User: How does a binder cover a patch of greasy and aromatic side chains while satisfying the polar groups among them? That is the problem at this site on a DUF3892 domain-containing protein from Pseudomonas.

Target: MYIQRIRVSKQTGNIVYVAAYEPGSDTFYWVHRGFIAQLINQGVPFNTRYKKGENWVTGARVEVYEGDFLRTVANGTERDNLESLPTEKV

Starting 88-residue minibinder: SIILSLFKIFVNSLKNVTNTEELFDQFKLLSKIAKKRAKNPSEKKKEKFFNRIVHFALFYFSQFGDESDEEKIKKVAELAEEFLEEIE

Here is the predicted structure of the unmutated complex.
């Protein structure tokens, strides 16, 4: 499963919603981060995905921290890959 | 199995939500994941039961009527827990 966009709170700066995509589909769902955390904790793998030119590139693996928050696993990159995704403030 | 885990997430979402509109995309996502992850005939049978319950929930929640969202959620959660016990 992929996350390609995020919605962050204007008040806290925290991710509240993510756009979850199926592999091989343009269909996506805006879902609360806590729902994604439950899926990850049950073994459903999520990665970020971003567009490089005309191609999609699989990004870092997403993990749960502090109960129900989401972060990308460090992979030798200094950047947070979730924070690099197209962002909407809510 | 992964199908049972997805069903437990569905049941948990029903128990902890107070309105049905937030559930629709979450339930559609669960249904898609379950269909993709069911690999053998036993898992596919469980996925079909799960998908039938998800479709019933989506249909029931969309119906116009006198029942509150909380009452509808409770009725579907009771049914879903009964099916969860059968497939465990």
């Amino acid at each position: 499963m992929y996350i390609q966009r995020i919605r962050v709170s204007k008040q806290t700066g925290n991710i509240v919603y993510v756009a979850a995509y199926e592999p091989g589909s343009d269909t996506f769902y805006w879902v609360h981060r806590g729902f994604i955390a439950q899926l990850i904790n049950q073994g459903v793998p999520f990665n970020t995905r971003y567009k490089k030119g005309e191609n999609w590139v699989t990004g870092a693996r997403v993990e749960v921290y502090e109960g129900d928050f989401l972060r990308t696993v460090a992979n030798g990159t200094e950047r947070d890959n979730l924070e690099s995704l197209p962002t909407e403030k809510v | 199995s992964i199908i049972l885990s997805l069903f437990k997430i569905f049941v948990n979402s029903l128990k902890n939500v107070t309105n049905t509109e937030e559930l629709f995309d979450q339930f559609k996502l669960l249904s898609k994941i379950a269909k993709k992850r069911a690999k053998n005939p036993s898992e596919k049978k469980k996925e079909k039961f799960f998908n039938r319950i998800v479709h019933f929930a989506l249909f029931y929640f969309s119906q116009f009527g006198d029942e509150s969202d909380e009452e509808k959620i409770k009725k579907v959660a009771e049914l879903a827990e009964e099916f969860l016990e059968e497939i465990e």

Advisor: It uses two helices. On the first, I9 lies against target F35, Q38, L39 and Q42, while S5 and N12 hydrogen-bond to the glutamines. The second runs across target Y29, V31 and F35 toward M1 and V44. All structures here are modeled, so every effect on binding is a prediction rather than a measurement.

User: Each round starts from the best design so far. What does K28N/L29Q/K36L do?

Advisor: Predicted affinity decreases sharply. On helix 2, K28 and L29 originally rest on target Y29, and K36 grazes target P23. The variant has no reliable placement, perhaps because the new amides cover the aromatic ring poorly.

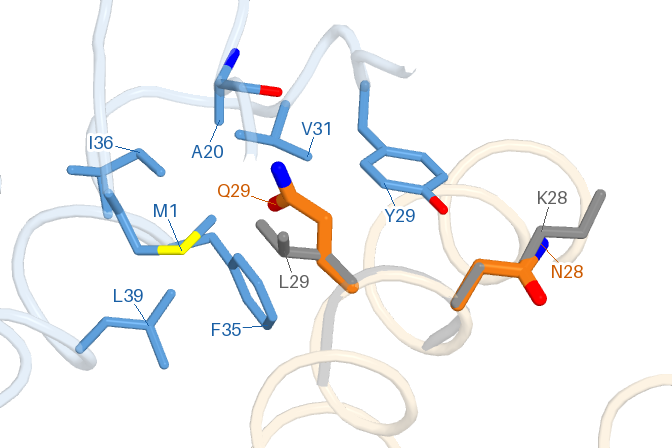
L29Q and K28N are overlaid on the earlier pose, with old side chains gray, new ones orange and target residues, including Y29, V31 and F35, blue. Dashes in these pictures mark polar contacts in a single prediction; the text follows the consensus of the predictions, so the two can differ.

User: And S5F/S13D/D25I?

Advisor: Again predicted affinity decreases greatly, and no convincing complex forms. Phenylalanine cannot keep the hydrogen bond from binder S5 to target Q42, S13D adds charge near target F35 and Q38, and D25I alters a contact with target Y29. Any of these could contribute.

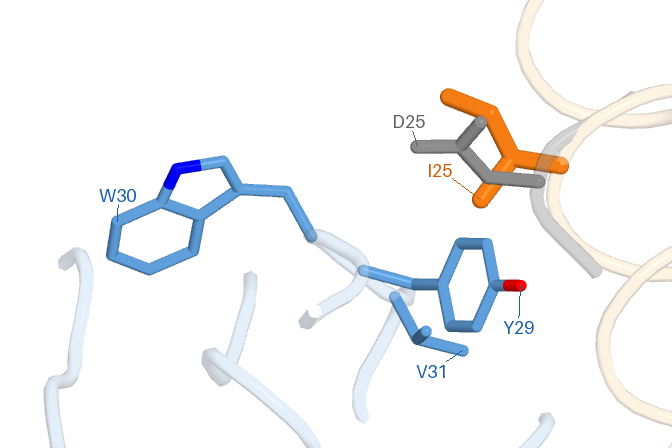
D25I is shown beside target Y29, W30 and V31.

User: What about S5V/L29R/I33T?

Advisor: There is a large decrease in predicted affinity, with the binding mode left uncertain. Binder S5 loses its hydroxyl, L29 becomes charged beside target Y29, and I33, which covers target M1, L39 and V44, becomes smaller and more polar. Lost hydrophobic packing is a plausible cause.

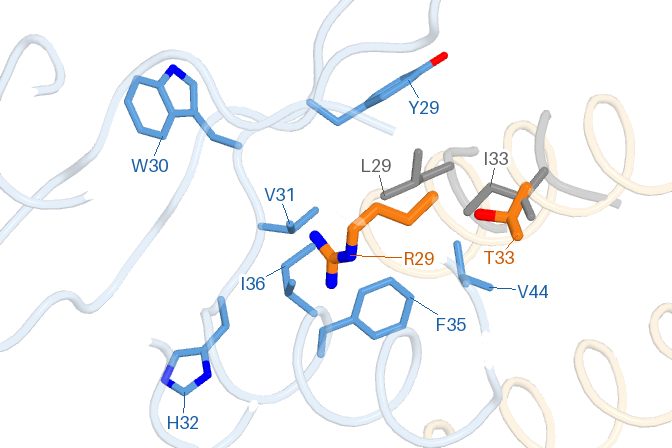
L29R and I33T are overlaid on the earlier pose near target Y29, F35 and V44.

User: How does I2Y/I9V/K28Y fare?

Advisor: Predicted affinity is about unchanged. Binder Y2 gains a hydrogen bond to the backbone of target Q42, while the shorter V9 stops reaching that residue. Binder Y28 meets target Y29 as the lysine does. The effects may be small or may cancel, and the starting design stays.

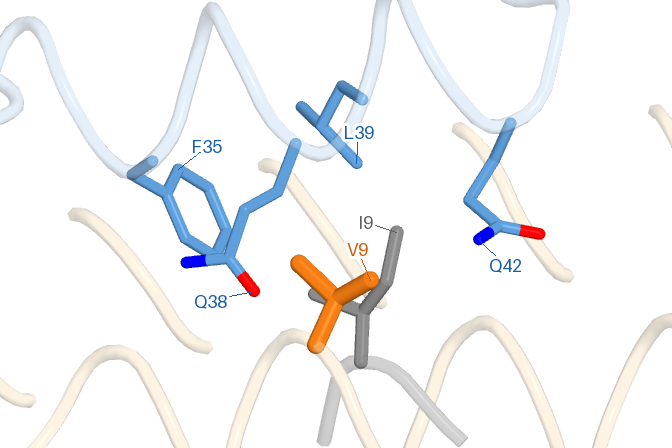
I9V faces target F35, Q38, L39 and Q42.

User: What happens with K32F alone?

Advisor: Predicted affinity increases greatly. The lysine on helix 2 lies against target E22 and Y29, whereas phenylalanine covers target M1, E22 and P23. Binder L29 also picks up target L39. A flat, nonpolar ring probably suits the methionine and proline better than a flexible, charged chain. K32F carries forward.

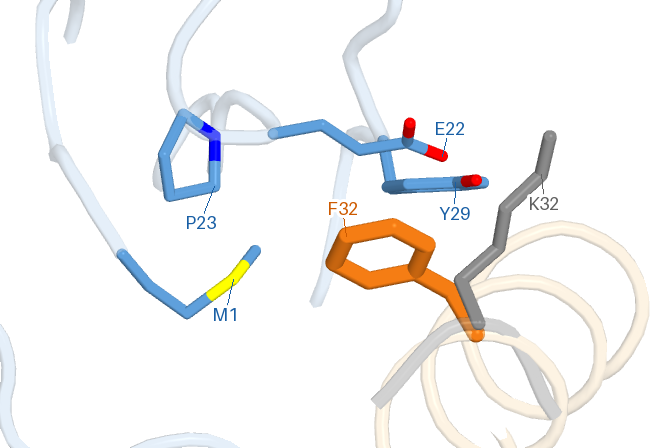
K32F appears with target M1, E22, P23 and Y29.

User: And L6Y?

Advisor: This decreases predicted affinity. On helix 1, leucine only brushes target L39, and tyrosine merely skims L39, Q42 and V44. Contacts appear elsewhere, but binder S5 loses target Q42 and binder I9 loses target L39, suggesting that the ring shifts the helix.

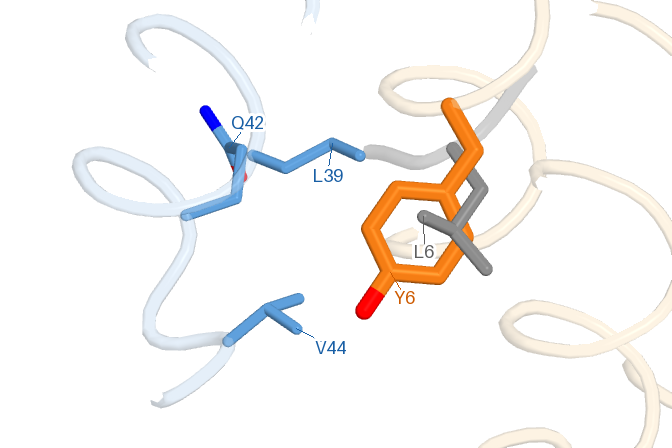
L6Y is drawn with target L39, Q42 and V44.

User: What does S5K/K28Y/F32K give?

Advisor: Predicted affinity decreases. Binder K5 touches target Q42 without serine's hydrogen bond, Y28 stays on target Y29, and the restored K32 gives up target M1 and P23. Given the K32F round, the reversal probably contributes.

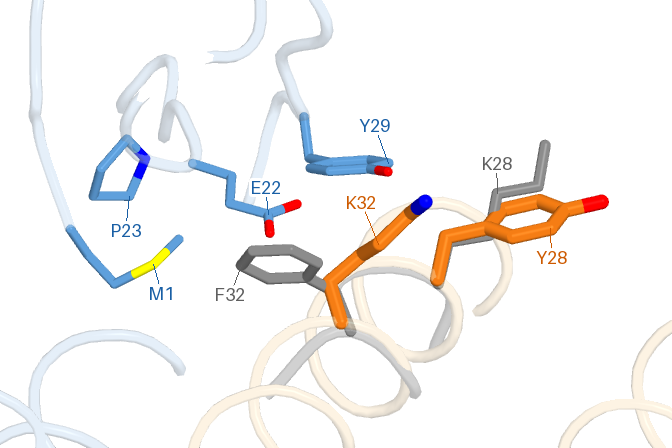
F32K and K28Y are shown against target M1, E22, P23 and Y29.

User: How about N16L/K28Y/L30F?

Advisor: Predicted affinity increases. On helix 1, N16 has no lasting contact, but leucine reaches target H32 and G34. Binder Y28 keeps target Y29, while F30 touches target F35 less than leucine does. Binder S13 gains a hydrogen bond to target Q38 as S5 loses its own. The added nonpolar contact at 16 may help, though it is not isolated. All three carry forward.

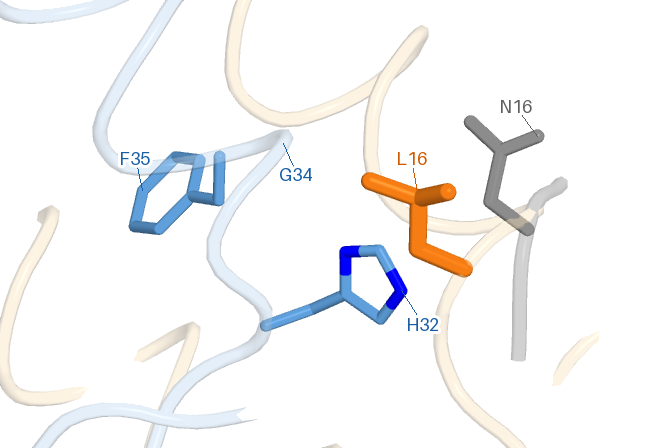
N16L is shown near target H32, G34 and F35, with the old binder overlaid on the new pose.

User: What follows from E22V/F30L/I33R?

Advisor: Predicted affinity decreases steeply, and the binder finds no dependable position. Valine cannot make the hydrogen bond from binder E22 to target Y17, and I33R brings charge to target L39 and V44. Both seem likelier causes than restoring leucine near target F35.

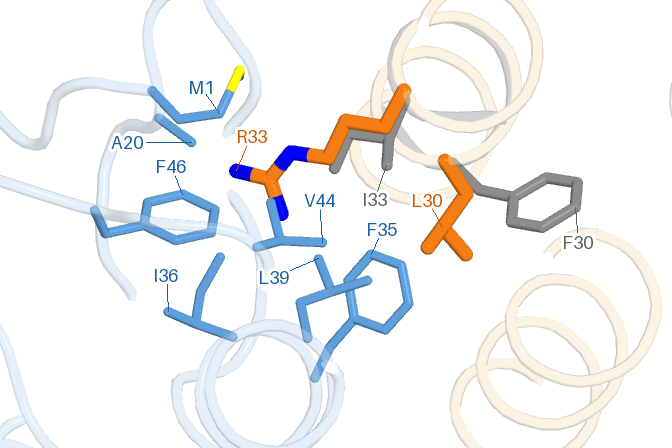
I33R and F30L are overlaid on the earlier pose by target F35, L39 and V44.

User: And F10L/D25E/Q26M?

Advisor: The result is a decrease in predicted affinity. Binder L10 meets target F35 more fully, M26 stays on that ring, and E25 keeps aspartate's hydrogen bond to the backbone of target W30. Binder L29 loses target A20, but otherwise the contacts explain little.

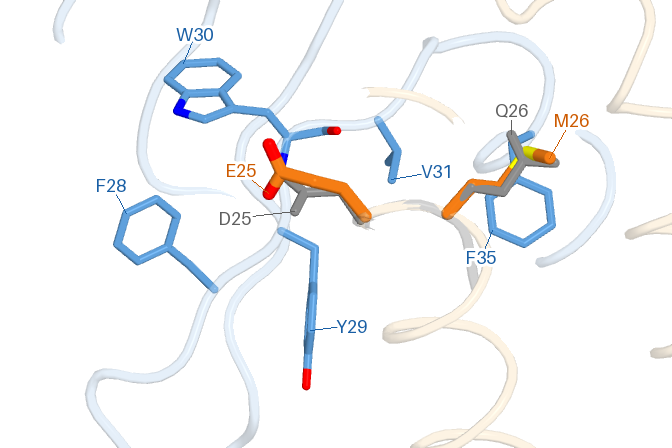
D25E and Q26M appear beside target Y29, W30, V31 and F35.

User: What does L6Y/Q26G/F30A do?

Advisor: It decreases predicted affinity. Binder Y6 now reaches target V44, but G26 largely gives up target F35, and position 30 still only grazes it. Binder S13 also loses its hydrogen bond to target Q38. Glycine may both uncover the ring and loosen helix 2.

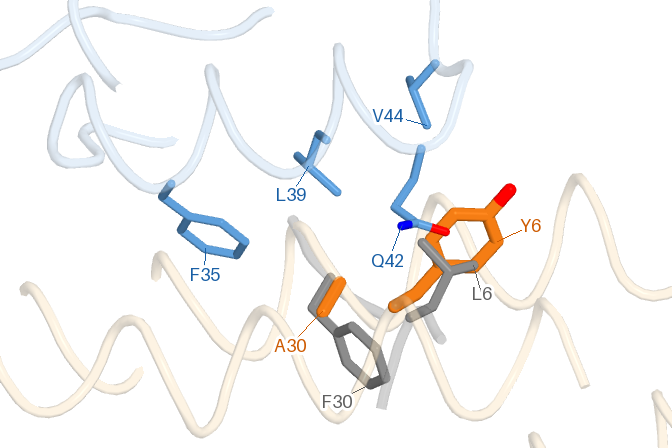
L6Y and F30A are drawn with target F35, L39, Q42 and V44.

User: How does S5H/L29Y/F32N fare?

Advisor: Predicted affinity decreases a great deal, with no trustworthy arrangement of the pair. In the best design so far, S5 touches target Q42, L29 nestles among target A20, Y29, V31 and F35, and F32 covers target M1, E22 and P23. Tyrosine may crowd the leucine's pocket, while asparagine offers little nonpolar surface.

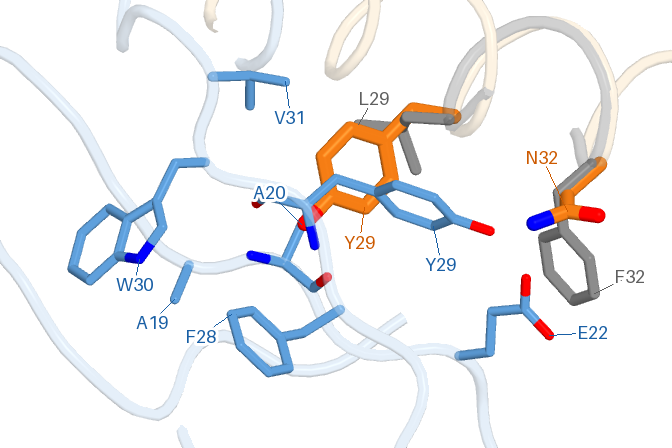
L29Y and F32N are overlaid on the earlier pose near target A20, E22, Y29 and V31.

User: And I33M by itself?

Advisor: Predicted affinity decreases. Methionine still touches target L39 and V44, but binder L29 slips away from target A20. The stiffer, branched isoleucine probably fits better, so hydrophobicity alone seems insufficient.

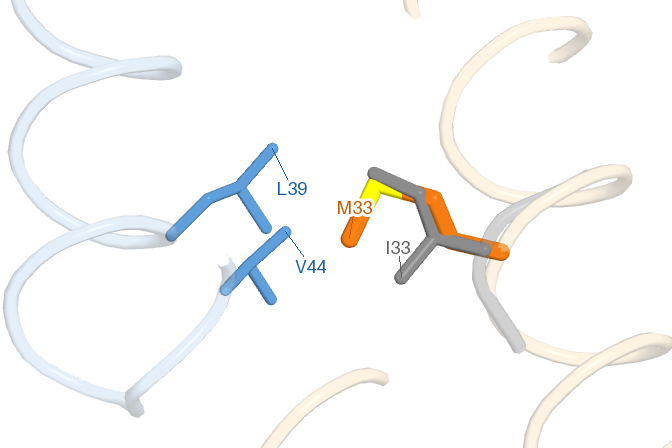
I33M faces target L39 and V44.

User: What about L29K?

Advisor: A large decrease in predicted affinity follows. Leucine's contacts with target A20, Y29, V31 and F35 give way to an unresolved binding mode. The likely cost is burying a charge among nonpolar groups.

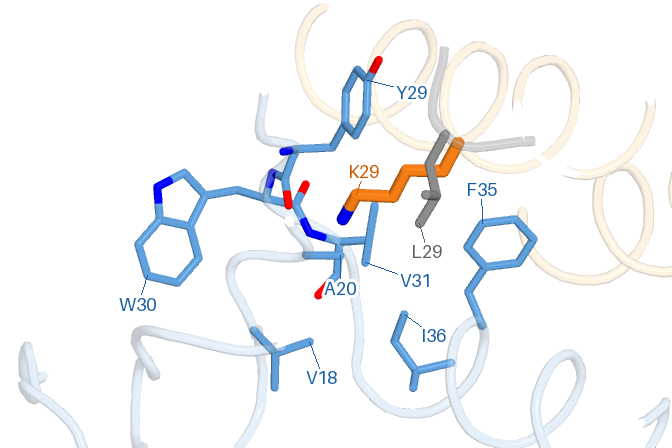
L29K is overlaid on the earlier pose among target A20, Y29, V31 and F35.

User: And L29A?

Advisor: Here too predicted affinity decreases sharply. Alanine retains target Y29 but cannot reach A20, V31 or F35. Since it adds no charge, this suggests that the pocket also needs filling.

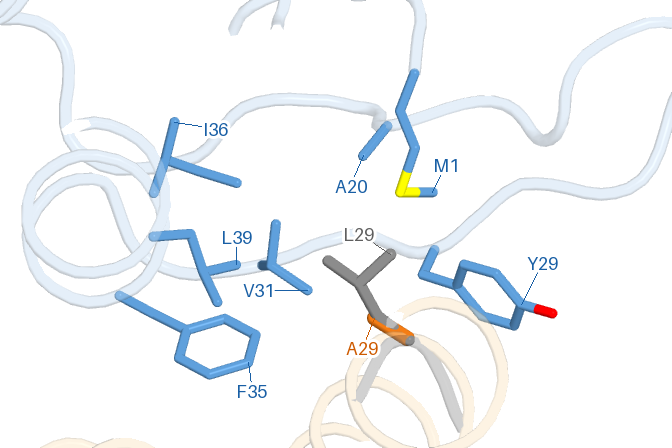
L29A is shown with target A20, Y29, V31 and F35.

User: What does I2R/I9V/N19T give?

Advisor: Predicted affinity increases. Binder R2 leaves isoleucine's contact with target Q42, V9 keeps target F35, Q38 and Q42, and loop position 19 has no steady contact either way. Binder R37 gains a hydrogen bond to the backbone of target Q42, while S13 loses its bond to target Q38. These contacts do not clearly explain the gain. All three carry forward.

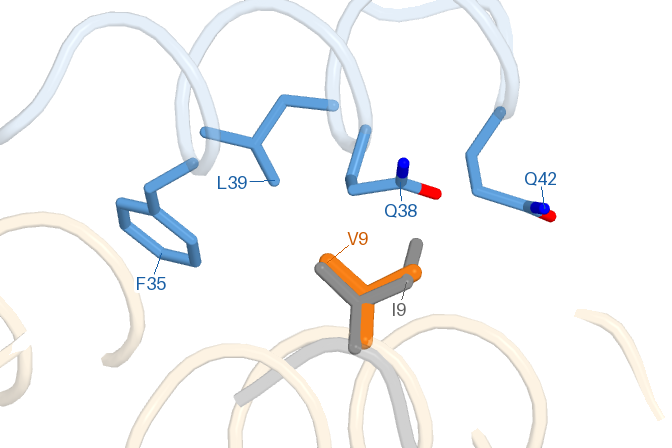
I9V appears against target F35, Q38, L39 and Q42.

User: How about E22D/D25S/L29A?

Advisor: Predicted affinity decreases greatly, and no credible complex emerges. Shortening binder E22 and D25 may break their hydrogen bonds to target Y17 and the W30 backbone, but L29A is already very costly alone, so their share is unclear.

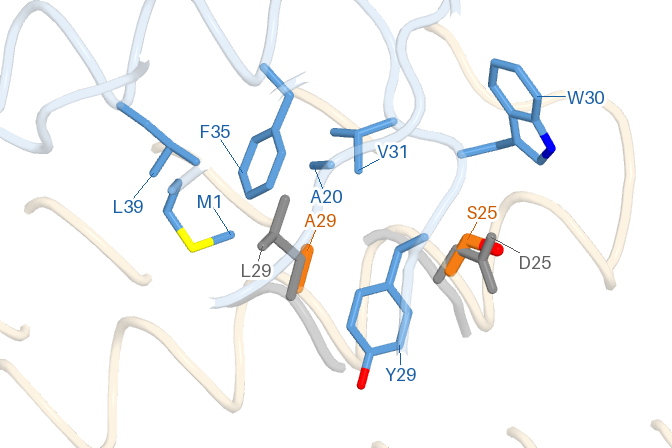
L29A and D25S are drawn near target A20, Y29, W30 and F35.

User: What happens with V9I/S13N/D25N?

Advisor: There is a steep decrease in predicted affinity. Yet binder I9 keeps valine's partners, N13 stays on target F35, and N25 retains target Y29 and the bond to the W30 backbone. Lost charge at 25 or added bulk at 13 might matter, but the contacts leave this unexplained.

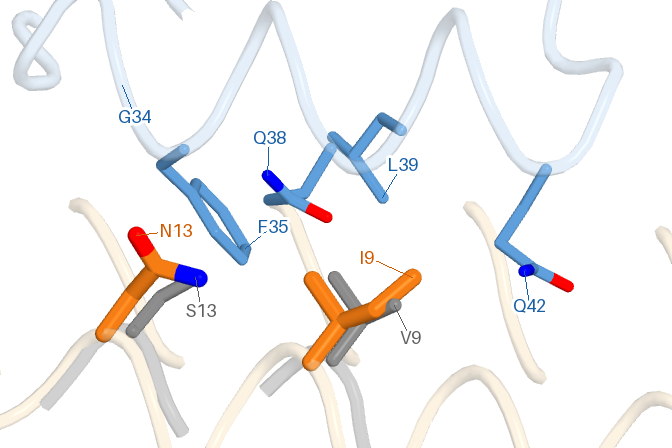
V9I and S13N face target F35, Q38 and Q42.

User: And Y28F?

Advisor: Predicted affinity holds about level. Either ring rests against target Y29, so the binder's hydroxyl appears dispensable. Y28 is retained.

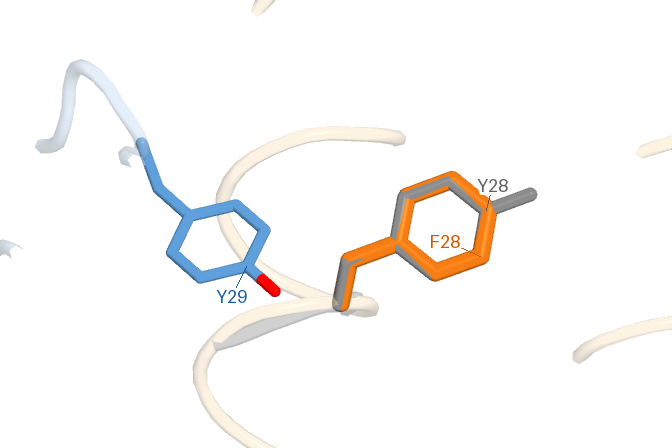
Y28F is shown beside target Y29.

User: Which design is best overall?

Advisor: The one carrying I2R/I9V/N16L/N19T/K28Y/L30F/K32F. Its predicted affinity is far above the start's, and its interface is modeled with confidence.

Sequence: SRILSLFKVFVNSLKLVTTTEELFDQFYLFSFIAKKRAKNPSEKKKEKFFNRIVHFALFYFSQFGDESDEEKIKKVAELAEEFLEEIE

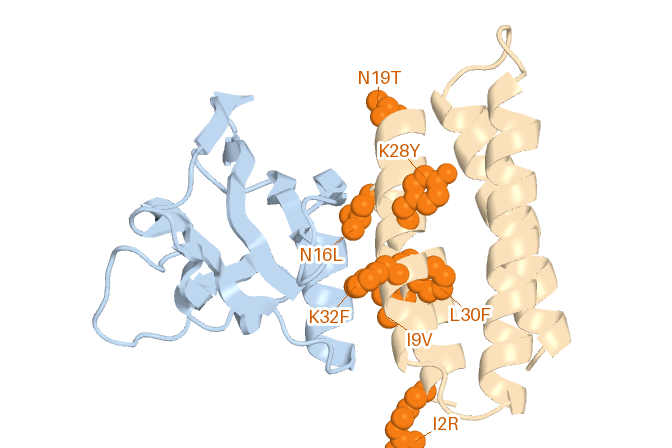
The final complex shows the target in pale blue, the binder in pale orange and side chains that differ from the start as orange spheres.

User: So what does this target want from a binder?

Advisor: The predictions favor a closely fitted nonpolar face on helix 2. Single substitutions support leucine at 29 among target A20, Y29, V31 and F35, phenylalanine at 32 over target M1, E22 and P23, and isoleucine at 33 against target L39 and V44. Either tyrosine or phenylalanine serves at 28.

Evidence elsewhere comes from grouped substitutions and is less certain. On helix 1, the favored design has compact valine and serine at 9 and 13 beside target F35, and leucine at 16 over target H32 and G34. On helix 2, Q26 also covers target F35, while E22, D25 and R37 hydrogen-bond respectively to target Y17, the W30 backbone, and the Q42 and G43 backbone.

The predictions disfavor charge or a cavity at binder position 29, lysine at 32, methionine at 33 and tyrosine at 6, and probably polar side chains at 29 or 33 as well.